The surface covered by this nanobody lies on an antibiotic biosynthesis monooxygenase from Gemmatimonas sp. It consists of helices rich in alanine, dotted with charged side chains, and a neighbouring stretch of β-strand.

Target sequence: MSQSATTTPTTTPCLEIAVSDVHTSALDEFPAQQVAVHDALRAVPGFIASERLQGLSTPTLFADYITWASRESAEAAAAQMAVMPVAAGFMASIRTMRTFAHLPVQPSTSGEGGL

Starting nanobody (VHH): QVQLVESGGGLVQAGGSLRLSCAASGNIPRIYATGWYRQTPGSQRELVATIASSGSSGAGNTNYVDSVKGRFTISGDNAKNTVYLQMSSLKPEDTAVYYCNLMAEDEETGESSMYWGQGTQVTVSS

A model of the two together, with the target as the first chain:
């Protein structure tokens, strides 16, 4: 049909995935910076859950997996995070961002279960 | 599709000022935030300042790393699709190539991505 048929039916959870290389000089501080950012995001509308991850063989590799109630809330949160004072050290510690993506959760196939 | 063009770099004496500009053109993606980074030879690129897309004026929430607070100001002009970095009280350690960056949704894939300019050299002499 038309673009107006873009339904806003059910709110679909949205996963935010960020995979980053952290400066070697920041390794001692980055886990605490990451915790502080995740704690601050808990108060942002739409936050559901988050996970912090670090590479097994590559200690400078980190990931943030954050589940948001909707794509809209995930996008708003990304803009807000970029300018939160608590995020300044976190962002400065990131040497490069390999991936930053918002992935709406697709409907389950009846089978393998979700995450 | 988006192109970023930096300008305003150059040679300036310590204590001086410069204003960098980053103009976006082409098919401008959905922008979440804009930032300035800098890099010296032999070192890692580092964040300098960020400004979030606030919607109405382009001026909005900003953030700075500690080493530039009180000296640098990031601002935006949505009408011109341009972001500025006003640098004052420049020091020799501010010498670097400055890159502007967009955090935005990739028009073709729909995934978020980072877009970079070509960089502009800032040299601060003592």

All structures and binding outcomes here are computed, and none has been measured. Residues are numbered sequentially along each chain, without an antibody numbering scheme. Each variant is made from the best design so far, the incumbent, and compared with it.

## Variant 1: positions 32 and 33

The mutations p.Tyr32His and p.Ala33Gly shrink adjacent side chains in the binder's CDR1. The starting design cannot be placed reliably on the target, so their original contacts are unknown. This variant is dropped, as it is predicted to bind worse. It also lacks a reliable placement, and neither mutation can be blamed individually.

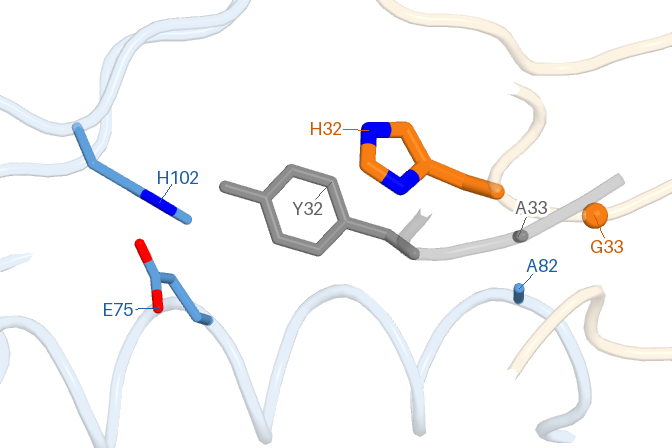
The p.Tyr32His and p.Ala33Gly sites with target Glu75, Ala82 and His102, showing old side chains in gray, new ones in orange and target residues in blue. Only one of the repeated predictions is pictured each time, with dashes for its possible hydrogen bonds; the text goes by what most predictions agree on, which may be fewer bonds.

## Variant 2: positions 52 and 113

Here p.Ala52Tyr in CDR2 and p.Ser113Leu in CDR3 enlarge two residues whose contacts are likewise unknown. Versus the incumbent, the pair is predicted to bind worse. No dependable complex emerges to explain why, and the starting design stays.

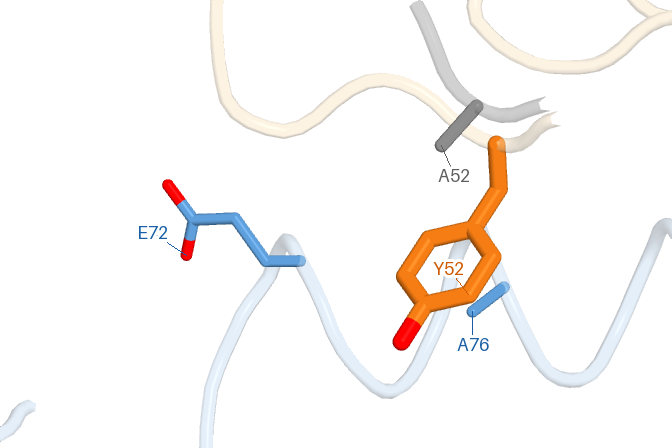
The p.Ala52Tyr site with target Glu72 and Ala76, the old binder superimposed on the new pose.

## Variant 3: position 105

The mutation p.Glu105Arg reverses the charge of a CDR3 residue with no assignable partner. If the binder takes it on, its predicted engagement with the target is greatly enhanced, and the variant becomes the incumbent. A well-defined complex appears, with Arg105 lying against target Glu75 and forming a salt bridge to it. Attraction has probably replaced repulsion between two glutamates.

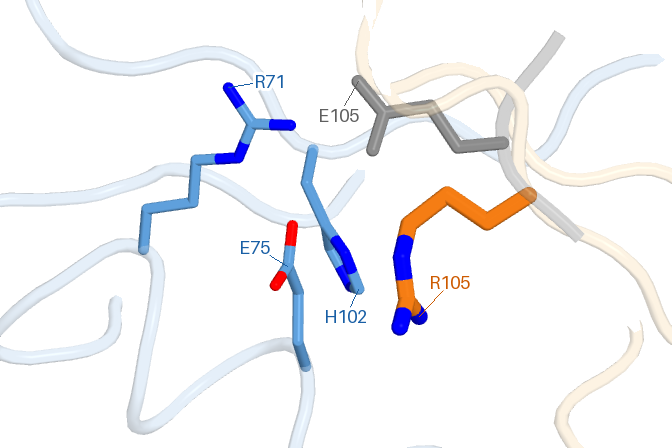
The p.Glu105Arg site with target Arg71, Glu75 and His102.

## Variant 4: position 112

In CDR3, p.Ser112Pro replaces a serine that rests on target Phe100 and shares a backbone hydrogen bond with it. The variant is discarded, with far worse predicted binding. It no longer docks convincingly. Proline lacks an amide hydrogen and restricts the backbone, so it probably disrupts pairing with the target strand.

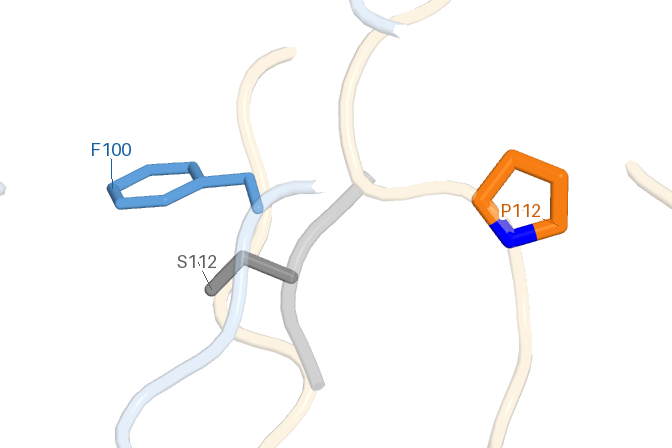
The p.Ser112Pro site with target Phe100, the variant superimposed on the earlier design's pose.

## Variant 5: position 114

The mutation p.Met114Phe alters a CDR3 residue that contacts target Met97. Against the incumbent, it is predicted to bind worse. Phe114 reaches target Met91 as well as Met97, but among other shifts, binder Ser112 loses its backbone bond to target Phe100. The rigid ring may gain its extra contact by displacing the loop.

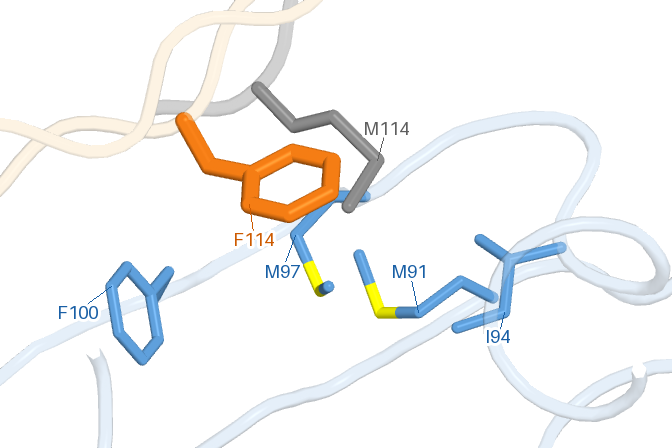
The p.Met114Phe site with target Met91, Ile94, Met97 and Phe100.

## Variant 6: position 52

Binder Ala52 sits against Ala79 and Val83 of a target helix. With p.Ala52Leu, engagement is expected to be severely impaired. The complex becomes ill-defined, perhaps because a branched leucine fits poorly so close to the helix.

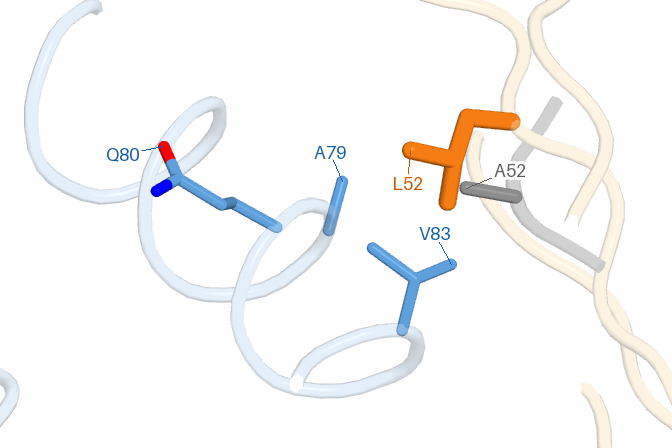
The p.Ala52Leu site with target Ala79, Gln80 and Val83.

## Variant 7: position 113

The mutation p.Ser113Gly removes a CDR3 side chain that has no consistent target contact. This variant is set aside because it is predicted to bind worse. Gly113 grazes target Phe100, and binder Arg30 and Tyr32 gain contacts with target Glu75. These gains do not explain the decline, though added loop flexibility might.

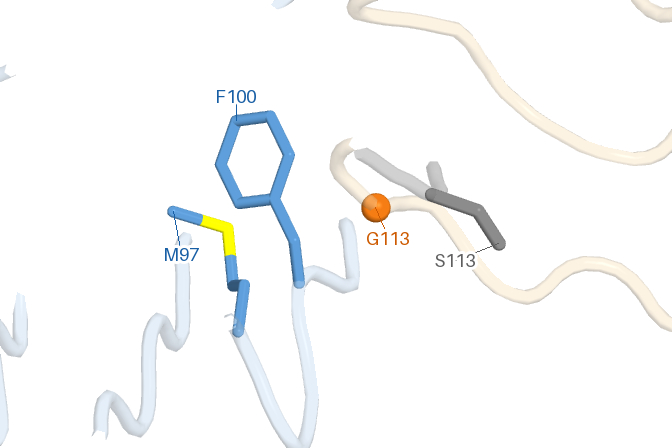
The p.Ser113Gly site with target Met97 and Phe100.

## Variant 8: position 32

In CDR1, p.Tyr32Asn removes a ring that covers target Ala78 and Ala79. Versus the incumbent, modelled binding is far worse. No reliable placement remains, which suggests that a short polar side chain cannot replace the ring on this nonpolar patch.

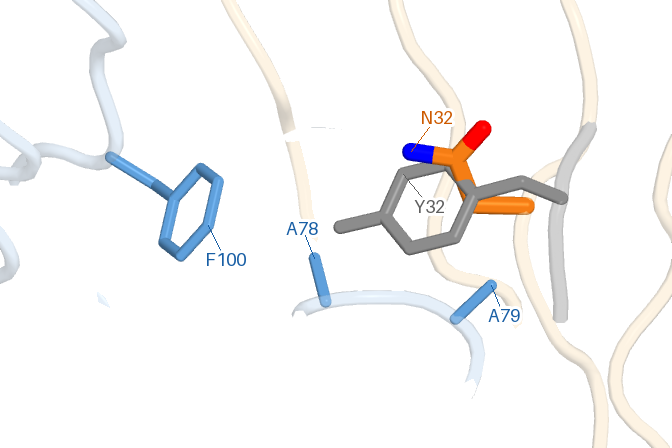
The p.Tyr32Asn site with target Ala78, Ala79 and Phe100.

## Variant 9: position 111

The mutation p.Glu111Asp shortens a CDR3 residue that only brushes target Phe100 and Ala101. If the binder adopts it, predicted engagement is greatly impaired. Asp111 holds no lasting contact, and binder Tyr32 leaves target Ala79. Aspartate is poorly suited to extended backbone conformations and may unsettle the segment running along the target strand.

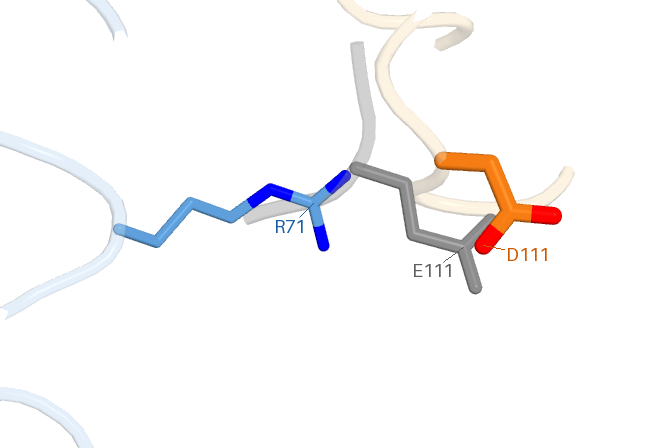
The p.Glu111Asp site with target Arg71, the old binder superimposed on the new pose.

## Variant 10: position 105

With p.Arg105Trp, an aromatic ring replaces the binder's salt-bridge partner for target Glu75. The variant is dropped for weaker predicted binding. Trp105 spreads over target Glu75, Ala78, Phe100 and His102, while binder Arg30 bridges to target Glu75 but approaches the like-charged target Arg71. Broader packing apparently does not repay the loss of the original charge pair.

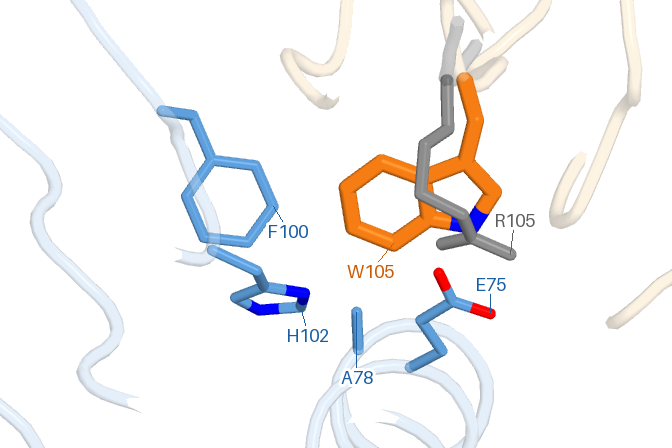
The p.Arg105Trp site with target Glu75, Ala78, Phe100 and His102.

## Variant 11: position 110

The mutation p.Gly110Asp adds a side chain where the CDR3 backbone hydrogen-bonds to that of target His102. Compared with the incumbent, it is predicted to bind worse. Asp110 forms a salt bridge and a hydrogen bond with target Arg71, but the backbone bonds to target His102 and Phe100 vanish. Strand pairing seems worth more than this new charge pair.

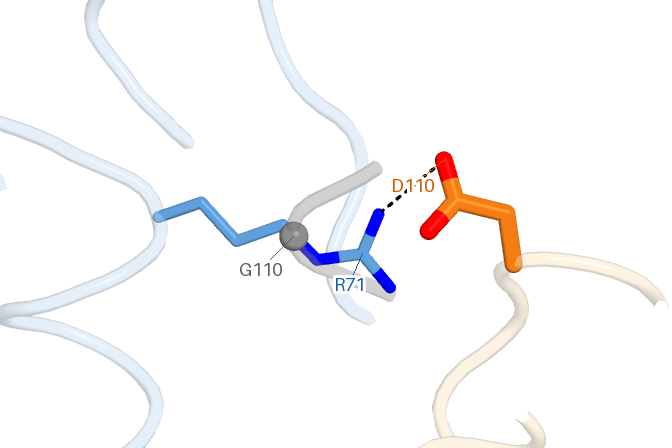
The p.Gly110Asp site with target Arg71, the old binder superimposed on the new pose.

## Variant 12: position 33

Ala33 in CDR1 makes only glancing contact with target Ala82. If the binder takes on p.Ala33Trp, its engagement is expected to fall sharply. The docked arrangement becomes uncertain, probably because the indole finds no room against the helix.

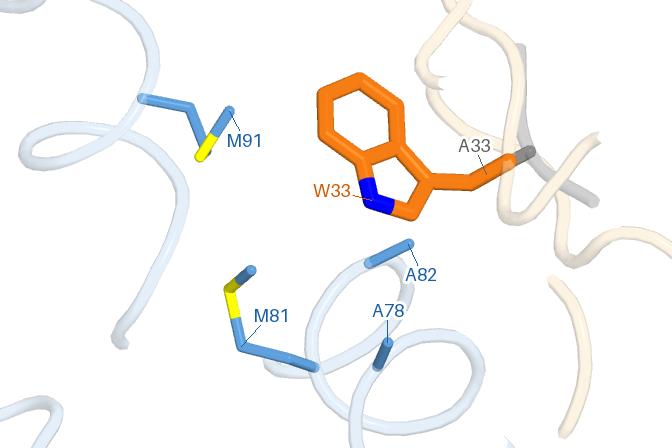
The p.Ala33Trp site with target Ala78, Met81, Ala82 and Met91.

## Variant 13: position 111

The mutation p.Glu111Ile replaces the binder glutamate that skims target Phe100 and Ala101. This variant is a keeper, predicted to bind better, and becomes the incumbent. Ile111 touches the same residues just as lightly, while framework Gln44 gains contact with target Ser25. The preference of β-branched isoleucine for an extended backbone is a plausible cause, consistent with the aspartate result.

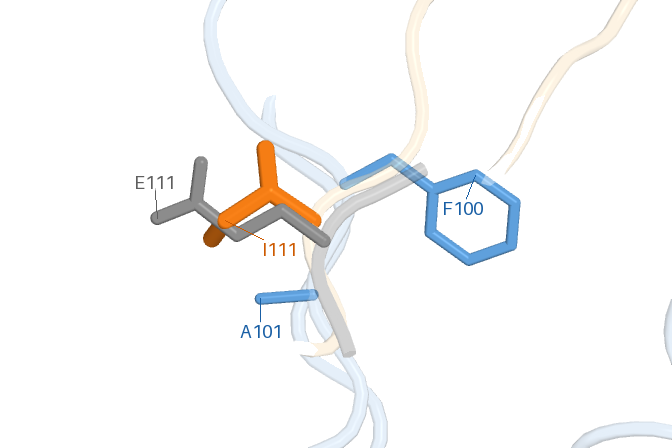
The p.Glu111Ile site with target Phe100 and Ala101.

## Variant 14: position 107

In CDR3, p.Glu107Lys reverses a charge that lies near target Glu75 and pairs with target Arg71, which also hydrogen-bonds to this residue's backbone. Versus the incumbent, computed binding is far worse. Lys107 finds no stable partner, and binder Ala52 loses target Ala79. The positive lysine is probably repelled by the arginine that held this part of the loop.

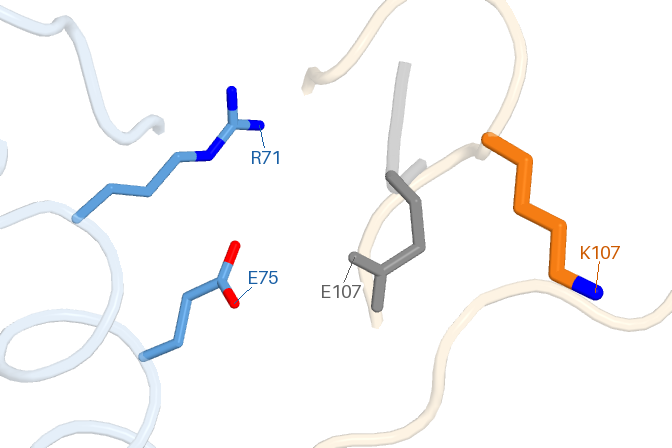
The p.Glu107Lys site with target Arg71 and Glu75.

## Variant 15: position 103

Met103 in CDR3 lies against target Phe100. With p.Met103Leu, predicted engagement is greatly impaired. Leu103 keeps that contact and adds target Ala78, but binder Tyr32, Tyr37 and Gln44 lose their packing against target Ala78, Ala92 and Ser25, respectively. The branched side chain may push its neighbours out of position.

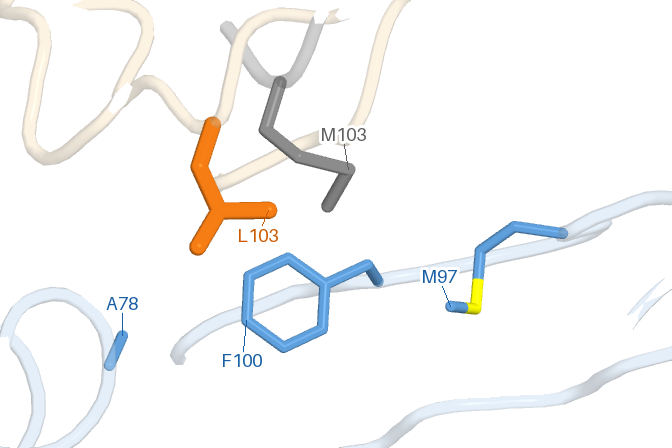
The p.Met103Leu site with target Ala78, Met97 and Phe100.

## Variant 16: positions 52 and 112

The mutations p.Ala52Lys and p.Ser112Gly replace an alanine touching target Ala79 and the serine paired with target Phe100. The variant is predicted to bind better and is kept as the incumbent. Lys52 lies along target Ala79 and Val83 and hydrogen-bonds to target Gln80, while Gly112 retains the backbone bond. Binder Met103, Met114 and Trp116 gain contacts, although binder Gln44 releases target Ser25. Unlike leucine, an unbranched lysine may slip past the helix to reach a polar partner, but neither mutation can be credited alone.

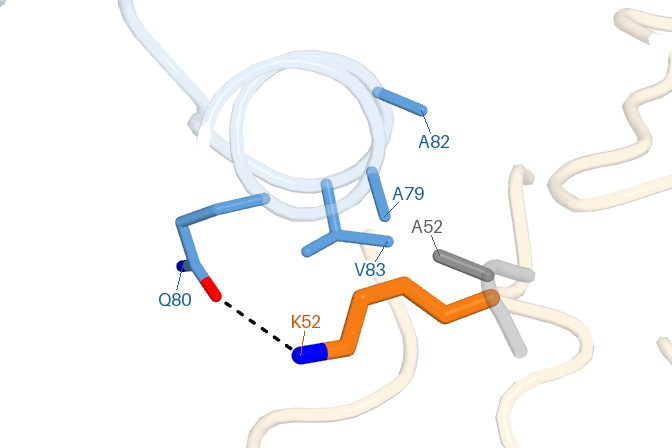
The p.Ala52Lys site with target Ala79, Gln80, Ala82 and Val83.

## Variant 17: position 103

The mutation p.Met103Leu returns, now that binder Met103 contacts target Met91, Met97 and Phe100. Against this incumbent, it is predicted to bind worse. Leu103 trades target Met91 for Ala78, and the backbones of binder Glu107 and Gly110 lose their hydrogen bonds to the target. In both backgrounds, flexible methionine appears to fit better.

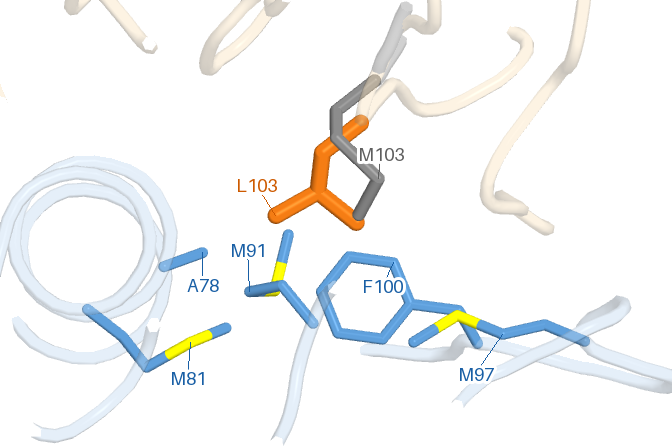
The p.Met103Leu site with target Ala78, Met81, Met91, Met97 and Phe100.

## Variant 18: position 50

Thr50 in CDR2 hydrogen-bonds to the backbone of target Ala82. If the binder takes on p.Thr50Phe, its engagement is expected to be much weaker. Phe50 rests on that alanine without the bond, and binder Tyr37, Met103 and Met114 each lose a contact. The ring may wedge the surfaces apart.

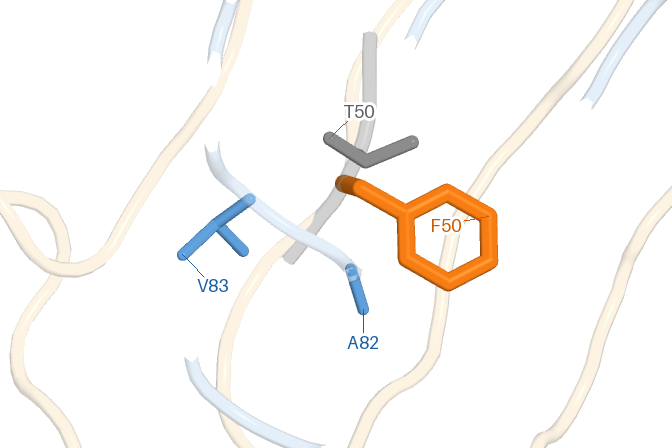
The p.Thr50Phe site with target Ala82 and Val83.

## What the target wants

The best design is variant 16, carrying p.Ala52Lys, p.Glu105Arg, p.Glu111Ile and p.Ser112Gly. It has a confidently modelled interface and is predicted to bind far better than the start.

Final sequence: QVQLVESGGGLVQAGGSLRLSCAASGNIPRIYATGWYRQTPGSQRELVATIKSSGSSGAGNTNYVDSVKGRFTISGDNAKNTVYLQMSSLKPEDTAVYYCNLMARDEETGIGSMYWGQGTQVTVSS

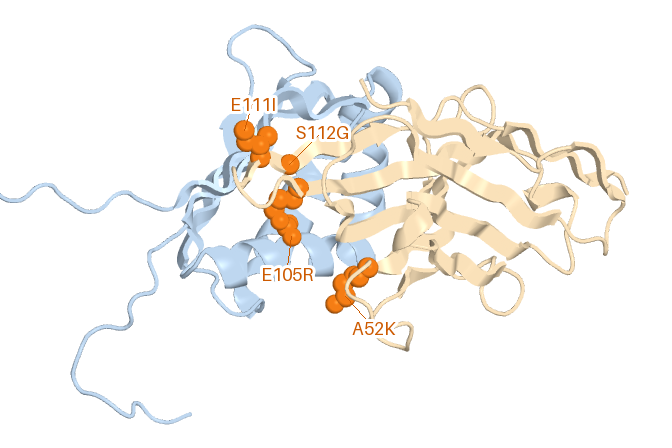
The whole final complex, with the target in pale blue, the binder in pale orange and side chains that differ from the start as orange spheres.

The predictions favor complementary charges in CDR3, with Arg105 facing target Glu75 and Glu107 near target Arg71. They also favor backbone pairing of binder Gly110 and Gly112 with target His102 and Phe100, with a strand-forming isoleucine between the glycines. Flexible methionines at binder positions 103 and 114 suit the nonpolar patch around target Met97.

Along the target helix, the preferred binder has an aromatic Tyr32, a small Ala33, a hydrogen-bonding Thr50 and, at least alongside Gly112, a long Lys52. Framework Tyr37, Gln44, Leu47, Asn63 and Trp116 complete the modelled interface, though none was varied.

The predictions disfavor bulky rings at binder positions 33, 50, 105 and 114, leucine at 52 or 103, aspartate at 110 or 111, lysine at 107, proline at 112 and glycine at 113. Extra contacts tend not to help when they cost the existing charge pairs or strand pairing.